Side-chain swaps in a nanobody against an Alkalibacillus DUF1659 protein

The target is a DUF1659 domain-containing protein from Alkalibacillus, and the sequence used may represent a single domain. The site considered here comprises a helical surface and neighbouring strand and loop residues.

Target sequence: MAQKIDSQLQLIYQTGVDGEGNSVFKTQRYNNVKPEATNDQVMTVAQALSNLCDHALSEAVRQDDTLLVGDQN

The binder is a 116-residue nanobody with binding loops CDR1, CDR2 and CDR3.

Starting sequence: QVQLQESGGGLVQAGGSLRLSCAASGNIDSIKFLGWYRQAPGKEREFVAGILDGKTSYADSVKGRFTISRDNAKNTVYLQMNSLKPEDTAVYYCAAIDLDTLAVYWGQGTQVTVSS

In silico complex, binder last:
């Protein structure tokens, strides 16, 4: 009975290119995403926030912690 | 916990205008994003316009025709829709995003019908 217990959204923006031609990125993190939120709901948020950012969104990543074994109290 | 109530929809001829309103109430302290989405029959819900901390964004299909604004004192967001086209026909939904939890709240929707 696996259950998600924590979720984080990471928005990775390309902010520029350095003097050697390498892409430069900045990550905006959002903690406390409700674990029960669907990927479609999280994508809605990612799109909304990226539309308001001056930098191009490179990736949106959802990171979840999932409990596989219950409480042993 | 957050309630959104849309109003202002209706039937309008092509080239006409409507103004939609969405009032937010409840536990709104962390609601920073307010926006409008729409869904036509048989299509996916799509982004129309959003506002966050005074910064606005629009879908390409509505740029120059629609204007989003917010009354912070009333926690109400407006969508002024000008030069309406039949393809703007849809149910328009107000959306609010809690930036602490990234929860998305939706209103019940208001129908906009643009006749040719």
């Amino acid at each position: 009975m696996a259950q998600k217990i924590d979720s984080q959204l990471q928005l990775i923006y390309q902010t520029g290119v350095d003097g050697e031609g390498n892409s430069v990125f900045k990550t905006q993190r959002y903690n406390n995403v409700k674990p029960e939120a669907t990927n479609d709901q999280v994508m809605t948020v990612a799109q909304a926030l990226s539309n308001l950012c001056d930098h191009a969104l490179s990736e949106a990543v959802r990171q979840d912690d999932t409990l596989l074994v219950g409480d042993q109290n | 916990q957050v309630q959104l109530q849309e109003s202002g929809g209706g039937l309008v001829q092509a080239g006409g205008s409507l103004r939609l309103s969405c009032a937010a109430s409840g536990n709104i302290d962390s609601i920073k994003f307010l926006g409008w989405y729409r869904q036509a029959p048989g299509k996916e819900r799509e982004f129309v316009a959003g506002i966050l901390d005074g910064k606005t964004s629009y879908a390409d299909s509505v740029k120059g025709r629609f204007t989003i604004s917010r009354d912070n004192a009333k926690n109400t967001v407006y969508l002024q829709m000008n030069s309406l086209k039949p393809e703007d026909t849809a149910v328009y939904y107000c959306a609010a995003i809690d930036l602490d939890t990234l929860a998305v709240y939706w209103g019940q929707g208001t129908q906009v019908t643009v006749s040719s």

Residues are numbered sequentially along each chain, not by an antibody scheme. Each step alters the best binder so far, called the current lead. All structures, and all gains, losses and ties in binding, are computed rather than measured.

Step 1. Thr101Phe/Leu102Met/Tyr105Asp leaves the nanobody, by prediction, about as good a binder as before. Neither the starting design nor this CDR3 variant can be placed reliably on the target, so there are no contacts to compare.

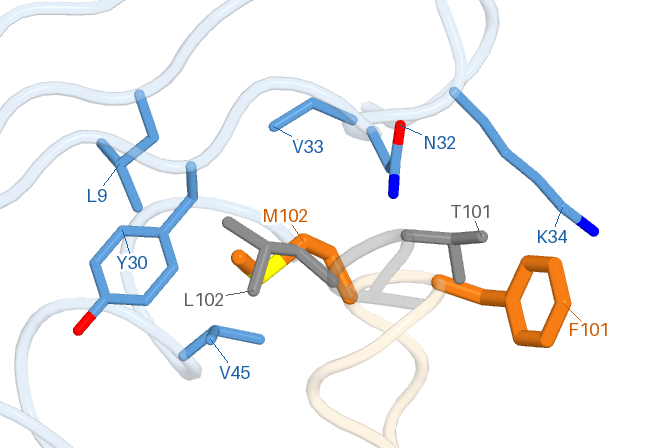
Leu102Met and Thr101Phe near target Tyr30, Lys34 and Val45, with old side chains in gray, new ones in orange and target residues in blue. Throughout, dashed lines are the polar contacts of just the one model drawn; some don't hold up in repeat predictions, and the text doesn't count them.

Step 2. With Tyr105Arg applied, predicted binding is roughly maintained. A positive charge in place of this CDR3 aromatic ring leaves the binding geometry unresolved, and the starting design remains the current lead.

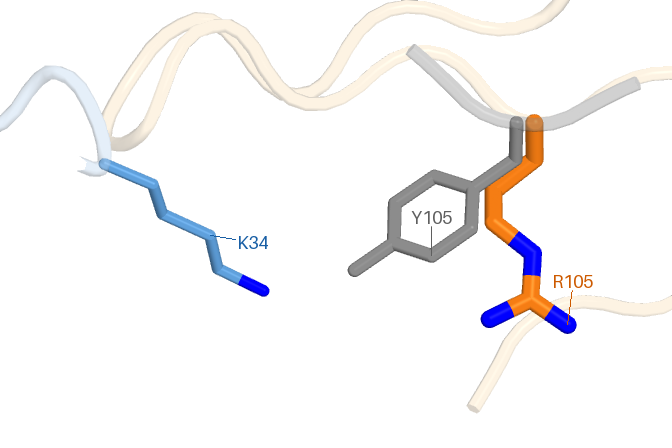
Tyr105Arg with target Lys34.

Step 3. Of the current lead and the Thr56Leu variant, the better predicted binder is neither. The more hydrophobic CDR2 side chain still yields no dependable placement, and the swap is dropped.

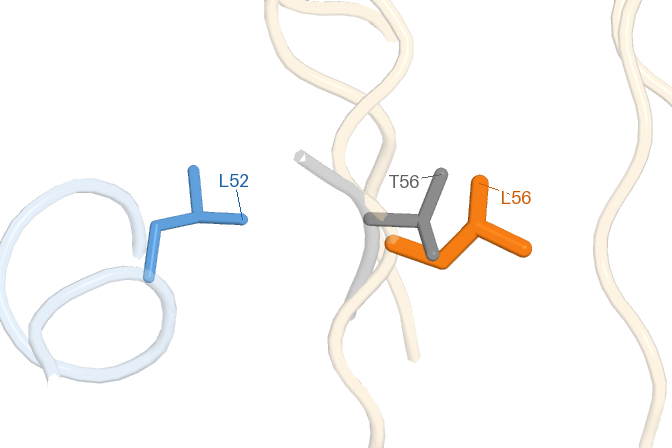
Thr56Leu with target Leu52.

Step 4. Phe33Trp makes the nanobody a stronger predicted binder. The complex now has a credible arrangement, in which Trp33 of CDR1 rests against Ala48 of the target helix. Because alanine is small, the broader indole ring plausibly covers surface that phenylalanine cannot. This variant becomes the current lead.

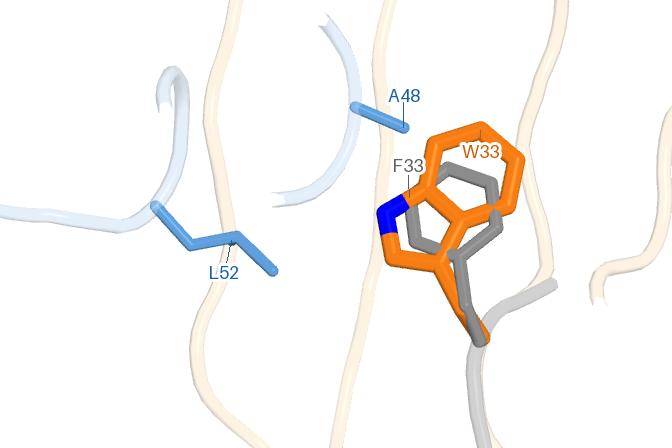
Phe33Trp with target Ala48 and Leu52.

Step 5. With Lys55Gly/Ser57Leu/Asp100Leu applied, binding is expected to be reduced. In the current lead, Lys55 and Ser57 of CDR2 hydrogen-bond to the backbone of target Leu52 and Asn51, respectively, while Asp100 of CDR3 grazes target Asn31 and Asn32. The variant has no reliable placement and is discarded. Losing the polar CDR2 side chains may contribute, but no swap is isolated.

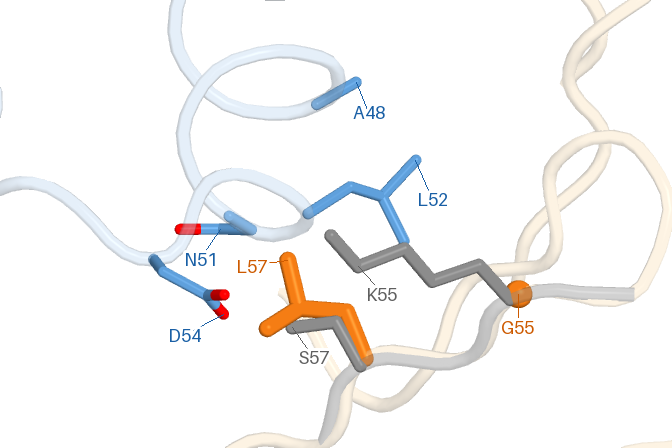
Ser57Leu and Lys55Gly, with the variant laid onto the earlier design's pose, near target Ala48, Asn51, Leu52 and Asp54.

Step 6. Between the current lead and the Thr101Asp variant, the prediction favors the variant. Thr101 of CDR3 already lies against target Lys34, and aspartate keeps that contact while adding a salt bridge. Pairing a short acidic side chain with the positive lysine is the likely benefit, and Asp101 is carried forward.

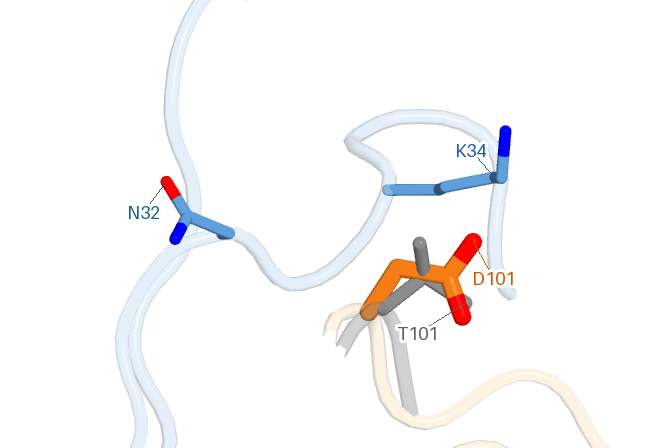
Thr101Asp with target Asn32 and Lys34.

Step 7. Ser57Gly/Leu99Ser yields a stronger binder in the computed comparison. Gly57 gives up the serine's hydrogen bond and only brushes target Asn51 and Leu52. In CDR3, where Leu99 scarcely reached target Leu49, the backbones of Ser99 and Asp100 now hydrogen-bond to target Asn32. Framework Tyr37 gains packing and a hydrogen bond with target Thr44, while binder Leu102 leaves target Leu9 and Val33. CDR3 appears to settle differently, though neither swap can take sole credit. Both are kept.

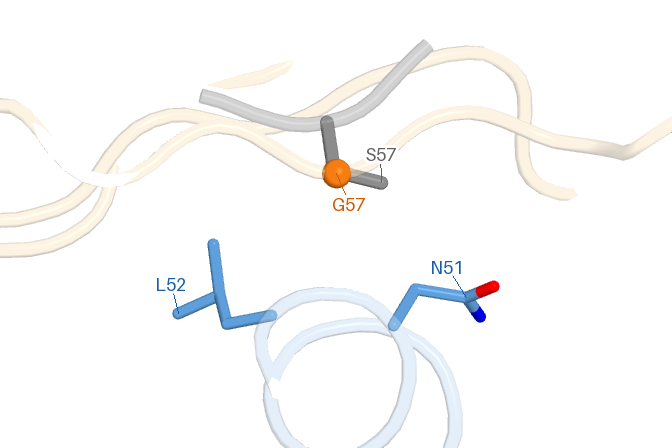
Ser57Gly with target Asn51 and Leu52.

Step 8. With Leu102Met applied, modelled binding is greatly reduced. Leu102 sits against target Tyr30, Asn32 and Val45, whereas methionine exchanges Asn32 for Val33. The CDR3 backbone bonds to target Asn32 disappear, as does the packing of binder Tyr37 on target Thr44. With these neighbours in the loop, the longer, unbranched side chain seems to displace CDR3, so Leu102 stays.

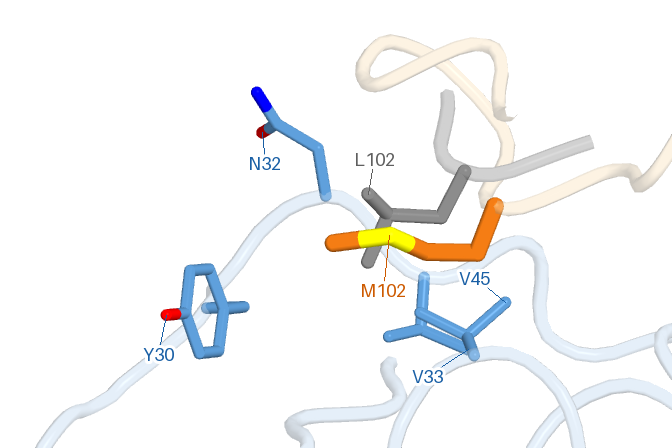
Leu102Met with target Tyr30, Asn32, Val33 and Val45.

Step 9. Asp100Glu/Asp101Thr/Val104Ile leaves the nanobody a weaker predicted binder. Thr101 still touches target Lys34 but cannot form the salt bridge, and binder positions 99 and 100 lose their backbone bonds to target Asn32. Binder position 104 shifts from target Thr44 to Val45, and Leu102 from target Asn32 to Leu9. The missing charge pair fits step 6, although the other swaps may share responsibility. None is kept.

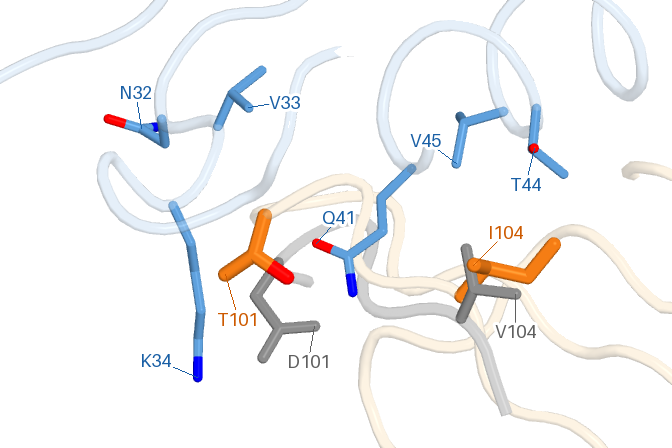
Asp101Thr and Val104Ile with target Asn32, Lys34, Thr44 and Val45.

Step 10. Of the current lead and the Ile97Val/Val104Ile variant, the better modelled binder is the current lead. Val97 preserves the CDR3 contact with target Val45, and Ile104 again moves there from target Thr44. Binder Trp33 gains target Leu52, and Leu102 gains target Leu9 and Val33, but CDR3 loses its bonds and packing at target Asn32. The added hydrophobic contact apparently fails to compensate.

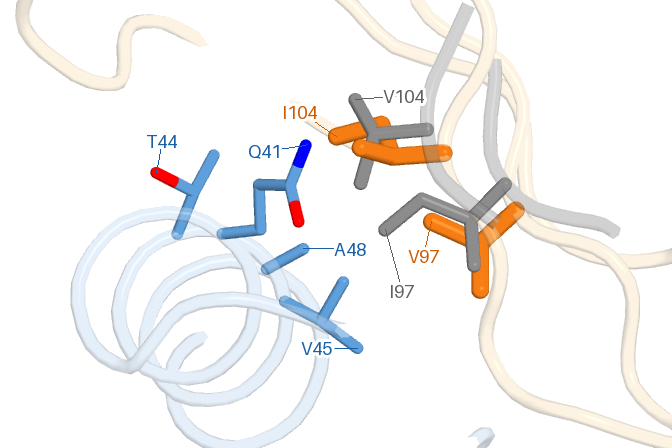
Val104Ile and Ile97Val with target Gln41, Thr44, Val45 and Ala48.

Step 11. Ile51Val/Tyr58Arg/Asp101Leu produces what is predicted to be a far weaker binder. The CDR2 contacts change little: position 51 has no steady partner, and position 58 still skims target Asn51. Leu101, however, abandons target Lys34 for the hydrophobic Tyr30 and Leu49. Binder Ser99 loses its bond to target Asn32, and Leu102 trades target Val45 for Val33. This rearrangement is a likely cause, though effects within CDR2 cannot be excluded. The current lead stands.

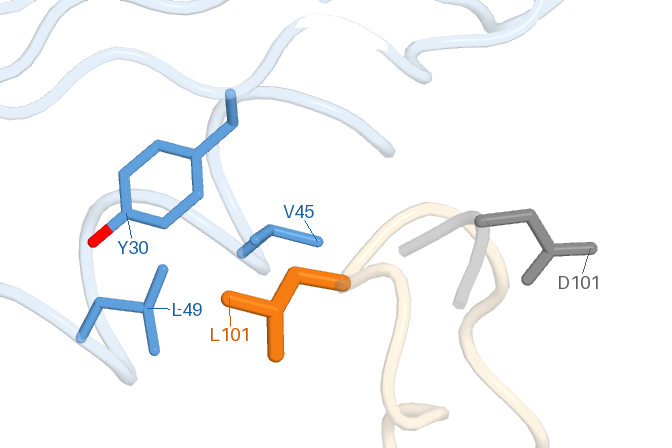
Asp101Leu, with the old binder laid onto the new pose, near target Tyr30, Val45 and Leu49.

Step 12. With Asp101Glu applied, predicted binding falls sharply. Glutamate retains the charge that pairs Asp101 with target Lys34, yet the variant can no longer be positioned with confidence and is set aside. Charge alone therefore seems insufficient, and side-chain length probably matters too.

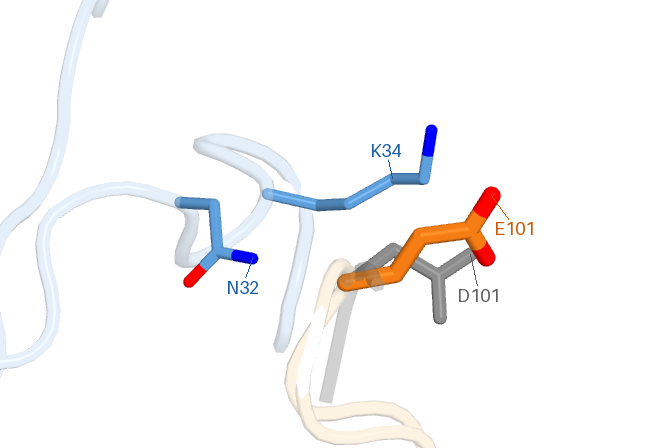
Asp101Glu with target Asn32 and Lys34.

Step 13. Between the current lead and the Asp101Gly variant, the current lead is expected to bind better. Gly101 forms a backbone-to-backbone hydrogen bond with target Lys34 in place of the salt bridge and packing. CDR3 also loses its bonds and packing at target Asn32, suggesting that aspartate helps hold the surrounding loop in position.

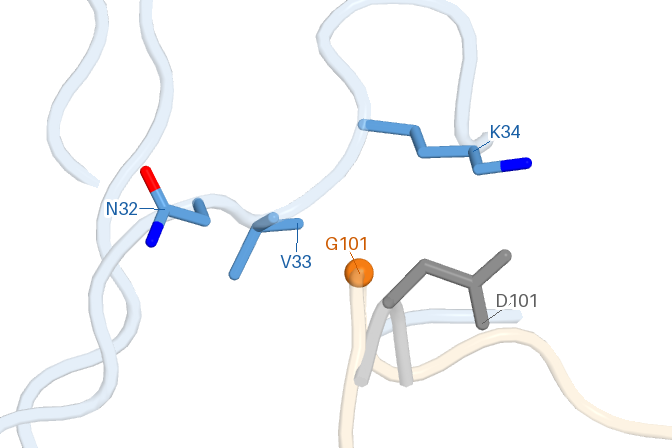
Asp101Gly with target Asn32, Val33 and Lys34.

Step 14. Leu102Met/Ala103Leu/Val104Met leaves the nanobody a stronger predicted binder. Met102 lies against target Tyr30 and Val33, Leu103 reaches target Gln41 where alanine had no steady contact, and Met104 stays on target Thr44. Binder Trp33 and Ile97 gain target Leu52 and Leu49, respectively, and Asp101 bonds backbone to backbone with target Lys34. In exchange, binder Tyr37 releases target Thr44, and Asp100 loses its bond to target Asn32. Since Leu102Met alone fares badly in step 8, one or both neighbouring swaps presumably let the loop accommodate it. All three enter the current lead.

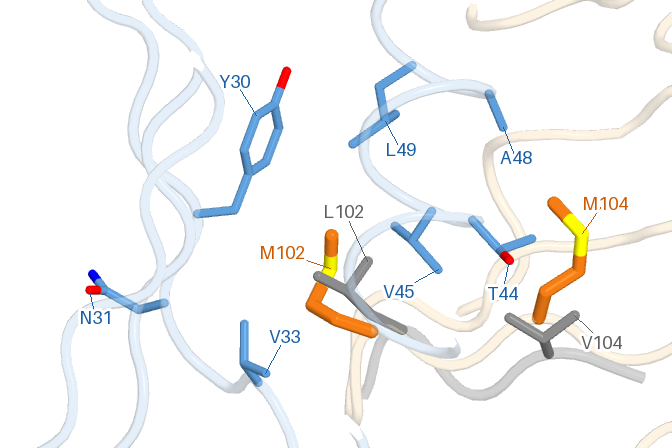
Leu102Met and Val104Met with target Tyr30, Val33, Thr44 and Val45.

Step 15. With Asp101Glu applied to this new lead, computed binding is reduced. Either residue makes the backbone hydrogen bond with target Lys34, and binder Leu103 even gains contact with that lysine. The contacts do not explain the decline, but its direction agrees with step 12, and Asp101 stays.

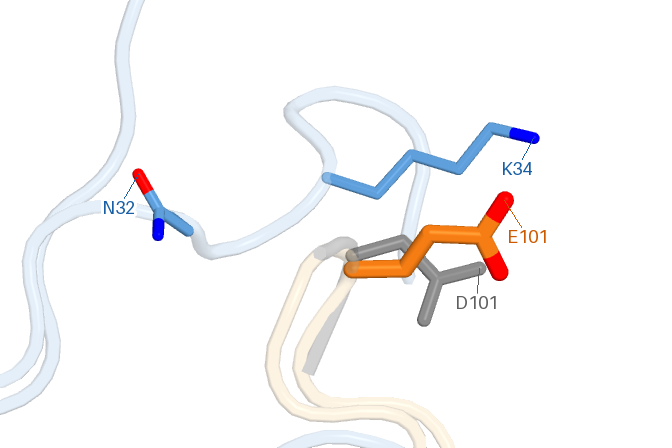
Asp101Glu beside target Asn32 and Lys34.

Step 16. Of the current lead and the Gly50Arg variant, the better predicted binder is by far the current lead. Gly50 of CDR2 hardly meets target Leu52, whereas arginine presses against it. A bulky, charged group is probably hard to accommodate beside this hydrophobic side chain, despite the added contact.

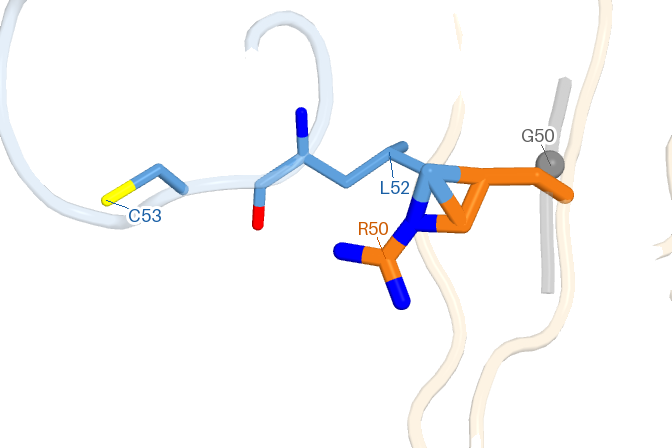
Gly50Arg with target Leu52 and Cys53.

Step 17. Gly54Glu leaves a binder predicted to be about equally good. Neither residue at this CDR2 position touches the target consistently, which may explain the tolerance. The swap is not carried forward.

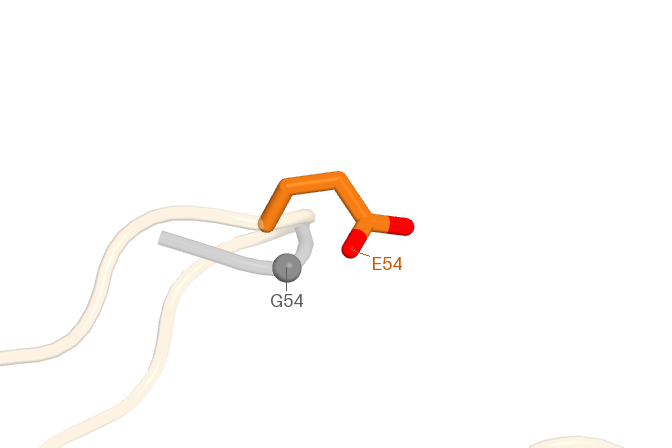
Gly54Glu, with no target residue close enough to be drawn.

The best design overall comes from step 14 and carries Phe33Trp/Ser57Gly/Leu99Ser/Thr101Asp/Leu102Met/Ala103Leu/Val104Met. It is predicted to bind far better than the starting design, with moderate confidence in the modelled interface.

Final sequence: QVQLQESGGGLVQAGGSLRLSCAASGNIDSIKWLGWYRQAPGKEREFVAGILDGKTGYADSVKGRFTISRDNAKNTVYLQMNSLKPEDTAVYYCAAIDSDDMLMYWGQGTQVTVSS

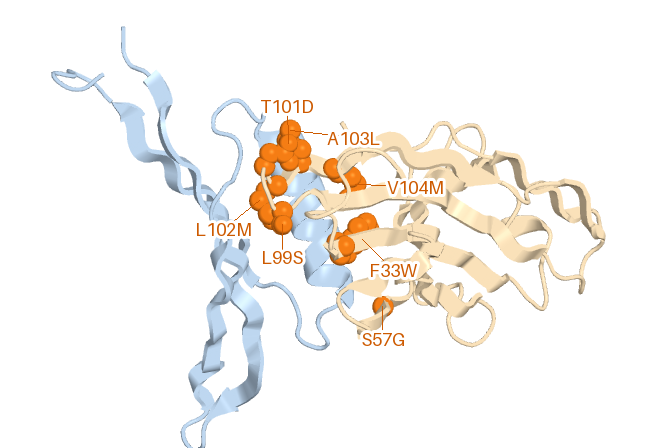
The whole final complex, with the target in pale blue, the binder in pale orange and side chains that differ from the start as orange spheres.

Against this target, the predictions favor hydrophobic coverage of the helix combined with polar contacts to the adjacent loop. A large aromatic residue suits binder position 33, where tryptophan covers target Ala48, Leu49 and Leu52 and hydrogen-bonds to the Ala48 backbone. Binder Ile97 adds aliphatic packing on target Val45 and Leu49. At the helix end, framework Phe47 meets target Asn51, while binder Leu52 packs against target Leu52 and binder Lys55 bonds to its backbone, although none of these supporting residues is tested alone.

In CDR3, the predictions favor aspartate at position 101, facing target Lys34, even though the final model shows a backbone bond there rather than the earlier salt bridge. They also favor the hydrophobic Met102, Leu103 and Met104 as a set, spanning target Tyr30, Val33, Gln41 and Thr44. They disfavor glutamate, glycine or threonine in place of Asp101, methionine at 102 without its accompanying swaps, and arginine at 50. Leucine at 101 and isoleucine at 104 are also suspect, although they appear only in combinations.